Researcher: The target is a bacterial DUF2185 domain-containing protein: MKIQVGYIIASHDVIKSGKSIGYLYREEPDSKEDSGWRVFSGLENKEYVENANNFSMYNASTIVEIDPLIATVLETPYPASFERDEESGCFVRIKE

The starting design is a 90-residue minibinder: EDYRVSARLSDDHVRLRVYEATDSPIGTAPAYVRIPDSAVRATRSGNTIHVIVRDPDDPDKVLMRATLKIEDDKLKIESVEGEGTVTVNN

In silico complex, binder last:
Amino acid sequence: MKIQVGYIIASHDVIKSGKSIGYLYREEPDSKEDSGWRVFSGLENKEYVENANNFSMYNASTIVEIDPLIATVLETPYPASFERDEESGCFVRIKE
Amino acid sequence: EDYRVSARLSDDHVRLRVYEATDSPIGTAPAYVRIPDSAVRATRSGNTIHVIVRDPDDPDKVLMRATLKIEDDKLKIESVEGEGTVTVNN
């Protein structure tokens, strides 16, 4: 089953450096093509995160291929935030 | 600086993740940047948790101190030292 949520904005640390997703949040989408998901490795520092050039838009299927467990949370309505539990490897919801 | 603290409670210790809010270039909501675990010290004494957040690039510099209380399996902020605010996610 394919999850169809729109594009995901992800840090290059996840996509290009091959690091696992450590943190993600969903905000109100900018358009119907935007899923509202913003995805991070959790290893980025503040200066990195503040630079838009370190992020790109990706198809959700691309992100799922890199880190398949994201599929378990992608349909969660916004607002939502998740962090990866390092012991279980699963995403756990961060309340508000 | 605004911080968000996410906690996992167990019978005799706590694991904290600390995030710092920053202006987001990729959306309208604040982005949250995780402070490395090596820069965060959390110690539990009974129902009190003492948190120290240090600068990852300068370990002698303390960015924030907080005291949290555990009430009904939830964290509550008792005090915060430093500029900004702290929000706790239970």

What is the site like?

Modeller: The target offers an acidic stretch, E83, D85, E86 and E87, with I94 nearby. It also presents aromatics Y23, Y25, F40 and F55, and helical residues K46, V49 and E50. All structures and binding changes here are computed, with nothing measured experimentally. Each step mutates the template, the best binder so far.

Researcher: What do R8Q and V33L do?

Modeller: Computed binding holds about level, and the template stays. On binder strand 1, Q8 gives up the salt bridge to target D85. On strand 3, L33 keeps target V49 but leaves N45 and K46. New contacts from binder S24 and I26 may compensate.

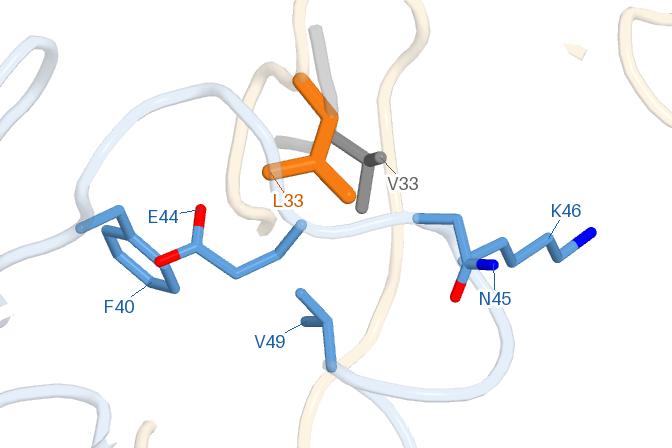
V33L near target N45, K46 and V49, with the old side chain gray, the new orange and target residues blue. The close-ups each come from a single predicted structure, whose polar contacts are dashed; some don't hold up in repeat predictions, and the text doesn't count them.

Researcher: And R17E, on strand 2?

Modeller: Computed binding goes down sharply. Arginine made a salt bridge to target E83 and a hydrogen bond to the R84 backbone. With glutamate, no reliable complex is predicted, probably because the acidic stretch repels it.

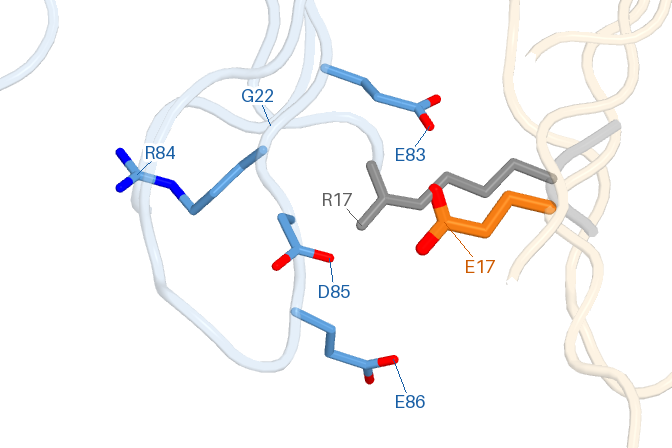
R17E beside target E83, R84 and D85.

Researcher: What about S6T with N89L?

Modeller: Computed binding goes up, and both enter the template. T6 retains serine's hydrogen bond to target E83 and adds packing against E83 and I94. On strand 8, L89 trades a hydrogen bond to the target's K95 backbone for contact with E83 and V92, still touching I94. Extra nonpolar surface plausibly helps, though neither mutation is isolated.

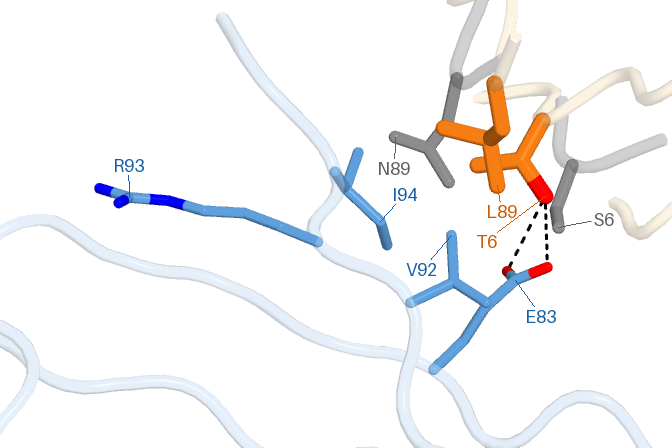
N89L and S6T near target E83, V92 and I94, with the old binder overlaid on the new pose.

Researcher: How do R17D, E20Y and T87Y fare?

Modeller: They send computed binding far down, leaving no dependable placement. Binder R17 lay against target E83, E20 paired with target K46, and T87 touched target I94 and K95. Another acid at 17 is a likely culprit, but the tyrosines may contribute.

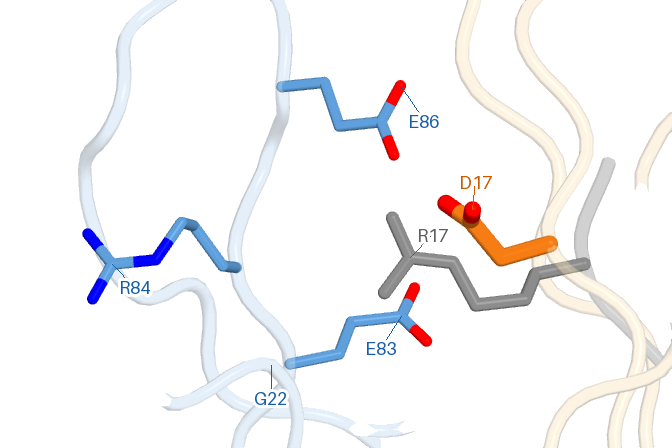
R17D beside target E83, R84 and E86.

Researcher: And the loop mutations D23A and A31P?

Modeller: Computed binding is essentially unchanged, so neither is kept. Position 23 only grazes target E50 either way. P31 settles against target Y25, F40 and V49, which alanine hardly reached, but binder I26 loses its F40 contact and backbone hydrogen bond to target R38.

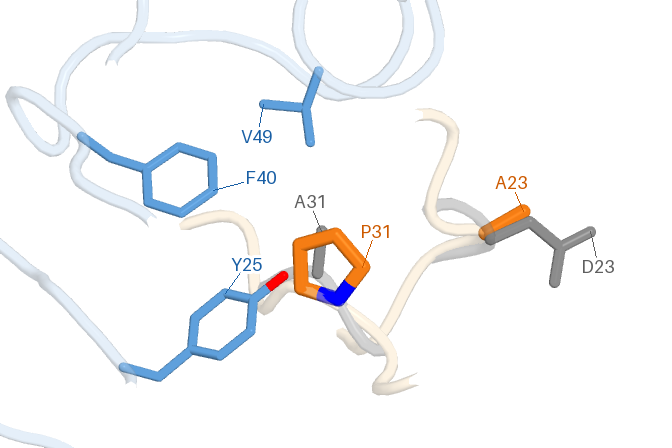
A31P and D23A, with target Y25, F40 and V49.

Researcher: What follows from R4M and E20R?

Modeller: Computed binding goes down. M4 rests on target I94, where arginine was loosely engaged, but binder T87 and L89 lose packing. R20 forfeits the salt bridge to target K46, a lysine that should suit an acid better.

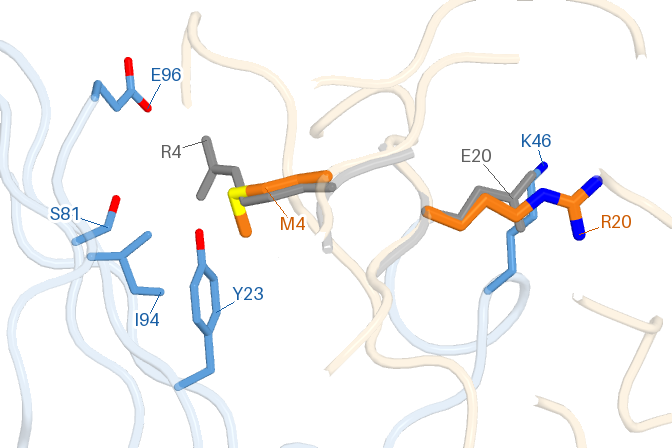
R4M and E20R, with target K46 and I94.

Researcher: D72N?

Modeller: There is no real change in computed binding, and the template stands. Neither side chain at this loop position engages the target consistently.

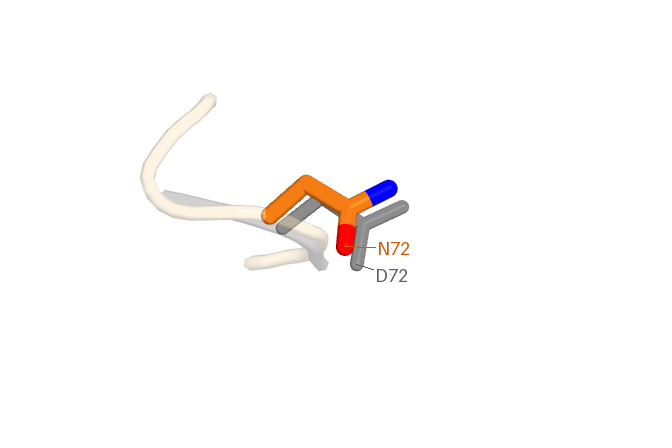
D72N, with no target residue close enough to draw.

Researcher: Suppose I26V, A29H and V33I come together.

Modeller: Computed binding goes down. The shorter V26 keeps target I9 and F55 but stops packing against R38 and F40. H29 adds hydrogen bonds to target Y25 and E96, and I33 keeps valine's partners. Lost packing at 26 may outweigh the gains.

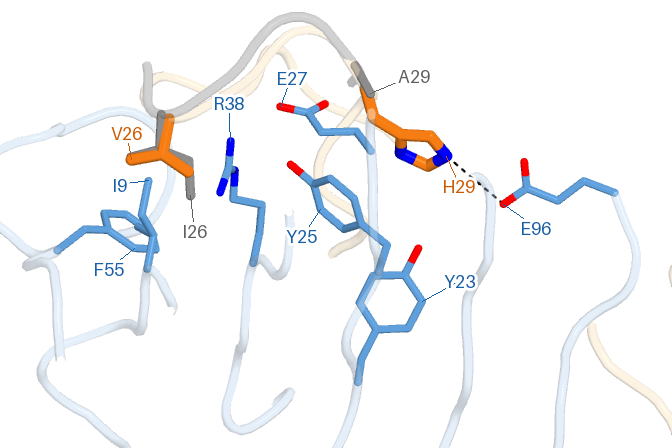
I26V and A29H among target Y25, E27, R38 and F55.

Researcher: What of H13N, on strand 2?

Modeller: Computed binding stays about the same, so H13 remains. Neither residue makes lasting contact with the target.

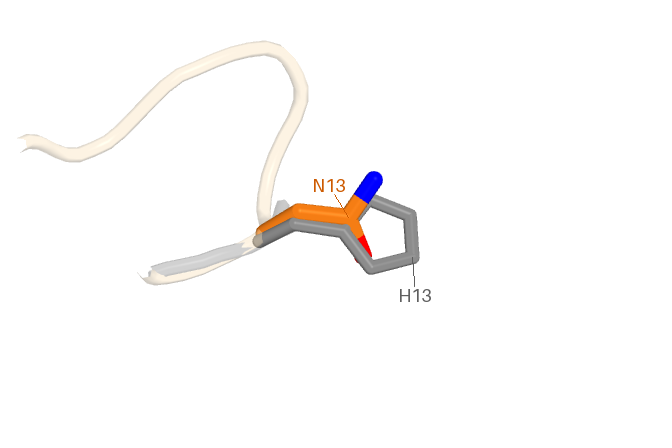
H13N, without any target residue in drawing range.

Researcher: And A31S with V33R?

Modeller: Computed binding goes down steeply. S31, like alanine, only brushes the target. R33 loses target N45 and puts positive charge by K46, where compact valine probably fits better. Binder I26 also loses contacts with target R38 and F40.

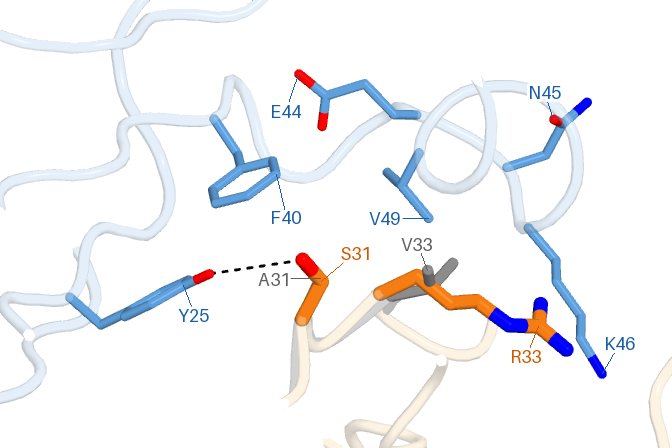
V33R and A31S near target F40, K46 and V49.

Researcher: How about R15Y, Y19F and L89Y?

Modeller: Computed binding goes down a long way, with no credible complex to inspect. The mutations remove the charge that paired binder R15 with target E87 and the Y19 hydroxyl that presumably bonded to target E83. They also enlarge position 89 beside target V92 and I94. Any could be responsible.

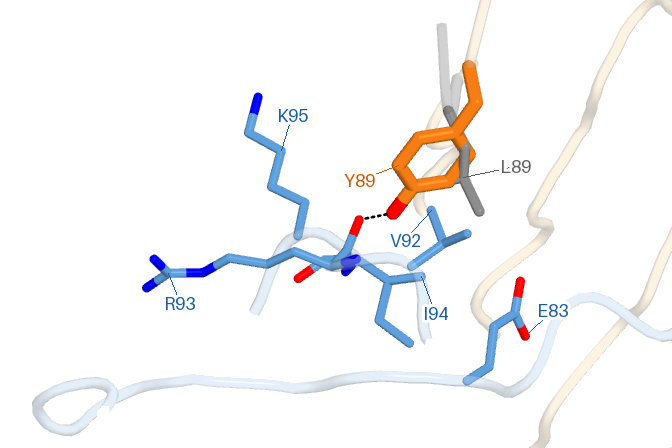
L89Y beside target E83, V92 and I94.

Researcher: R4H, R15M and T28L?

Modeller: This step takes computed binding down. Position 4 remains peripheral. M15 touches target E87 without the salt bridge, and L28 keeps the backbone hydrogen bond to target E27 but loses threonine's side-chain one. Those acids seem to prefer polar partners.

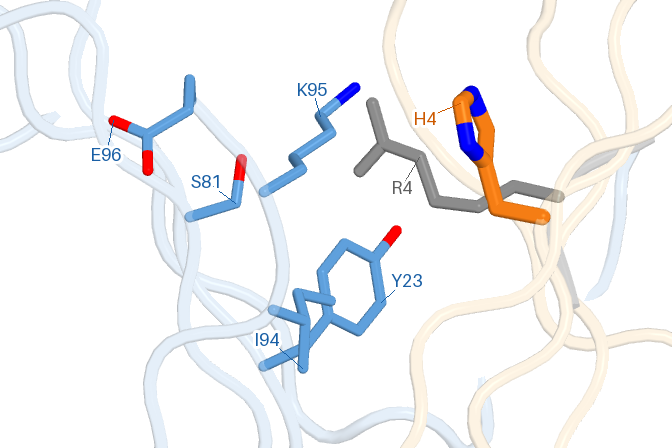
R4H near target I94, K95 and E96.

Researcher: What does G27D do in the binder's loop?

Modeller: Computed binding goes down heavily. Glycine scarcely met the target, whereas aspartate gains a salt bridge to target R38 and a hydrogen bond to Y25. However, it approaches target acids E27 and D30, and binder I26 loses its hold on R38 and F40. Repulsion and disturbed packing apparently cost more than the new bonds supply.

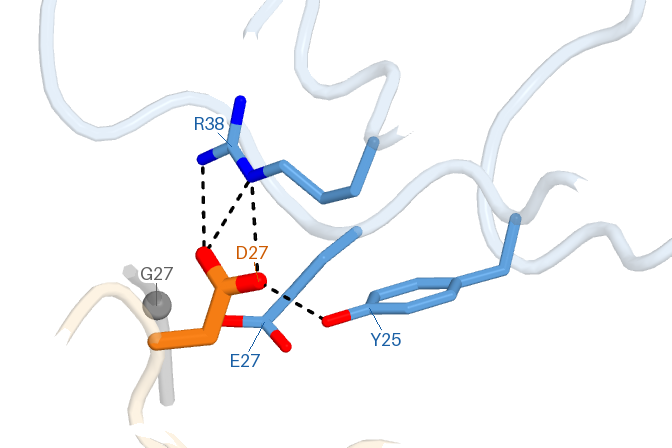
G27D among target Y25, E27 and R38.

Researcher: And R15Y, I26Y and A29K?

Modeller: Computed binding goes far down, and the binder's placement becomes uncertain. Y15 cannot keep the salt bridge to target E87, and Y26 may be too bulky for isoleucine's place by target F40 and F55. The effect of K29, replacing an alanine against target E27, cannot be separated.

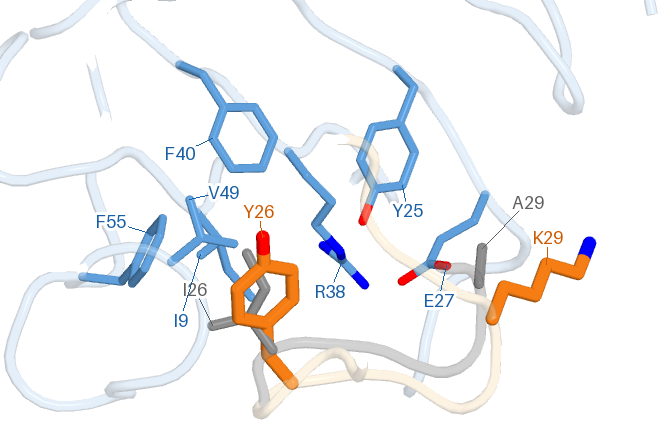
I26Y and A29K near target E27, F40 and F55.

Researcher: What about E20D, I26L and A31L?

Modeller: Down goes computed binding, by a wide margin, with no trustworthy arrangement. D20 shortens the acid that reached target K46, L26 shifts the branching against target F40 and F55, and L31 adds bulk near target Y25. Poor shape matching is a plausible cause.

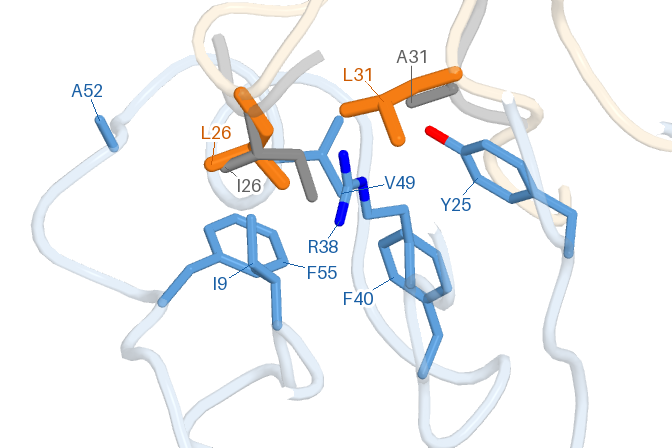
I26L and A31L among target Y25, F40 and F55.

Researcher: And E1Q, A29P and A31P, all in loops?

Modeller: Computed binding goes up, and all three join the template. Q1 skims target K46, where E1 had no stable contact. P29 loses alanine's backbone hydrogen bond to target E27, while P31 gains packing against target Y25 and F40. The prolines may stiffen the loop usefully, although A31P brought no gain alongside D23A.

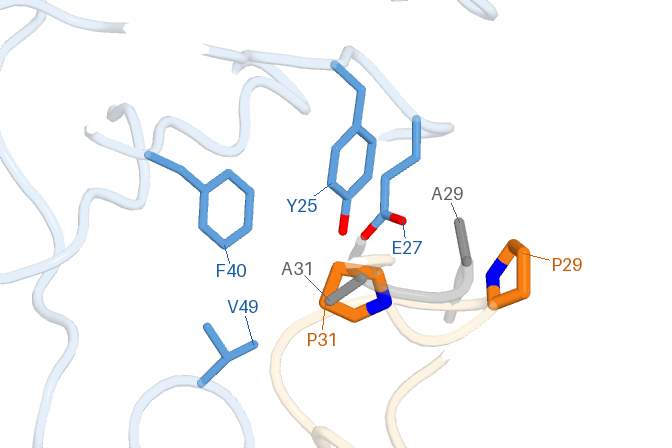
A31P and A29P near target Y25, E27 and F40.

Researcher: What happens with R17H?

Modeller: Computed binding goes up, making this the template. H17 stays against target E83, without arginine's salt bridge or its bond to the R84 backbone. Binder R8 gains packing with target D85, and binder R34 bonds to the target's G22 backbone. Perhaps a smaller, largely neutral residue accommodates its neighbors without an acid's repulsion.

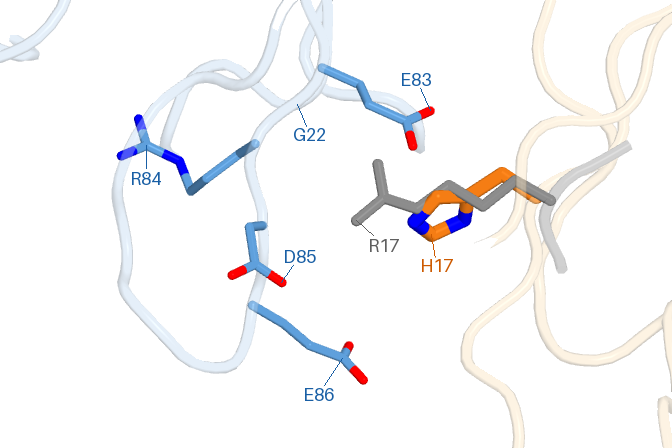
R17H beside target G22, E83 and D85.

Researcher: And L9K with P29A?

Modeller: Computed binding goes down, so both are dropped. A29 regains the backbone hydrogen bond to target E27, but binder D23 and S24 lose hydrogen bonds to target E50 and V49. That fits proline organizing the loop. Position 9 has no persistent target contact either way, though lysine could unsettle strand 1.

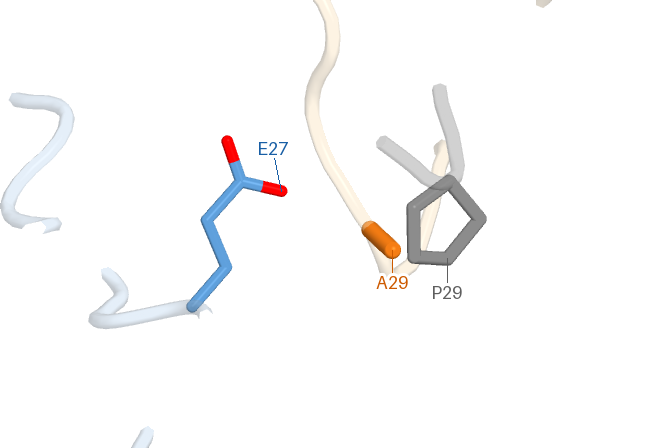
P29A beside target E27.

Researcher: Which design is best overall?

Modeller: The one carrying E1Q, S6T, R17H, A29P, A31P and N89L. Its computed binding is far above the start's, and its interface is confidently predicted: QDYRVTARLSDDHVRLHVYEATDSPIGTPPPYVRIPDSAVRATRSGNTIHVIVRDPDDPDKVLMRATLKIEDDKLKIESVEGEGTVTVLN

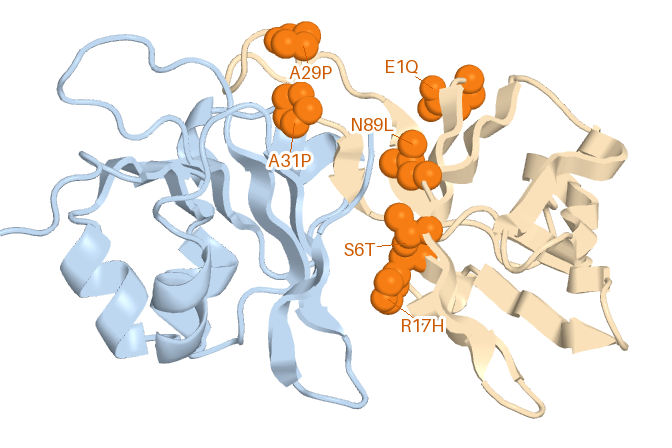
The final complex, target pale blue and binder pale orange, with side chains changed from the start as orange spheres.

Researcher: So what does this target want from a binder?

Modeller: Along the target's acidic stretch, the predictions favor binder T6 and Y19 hydrogen-bonding to E83, with H17 packed against it. Binder R8, R15 and R34 supply positive charge, though R8 was replaceable in one paired step. Nonpolar L89 covers target I94.

At the aromatic patch and helix, they favor closely fitted nonpolar side chains: I26 against target F40 and F55, P31 against target Y25 and F40, and V33 against target N45, K46 and V49. The binder's loop does best with glycine at 27 and proline at 29.

The clearest things to avoid are acids at binder positions 17 and 27. Combined mutations also argue, less directly, against reshaping I26, putting arginine at 33 or removing the charge at 15.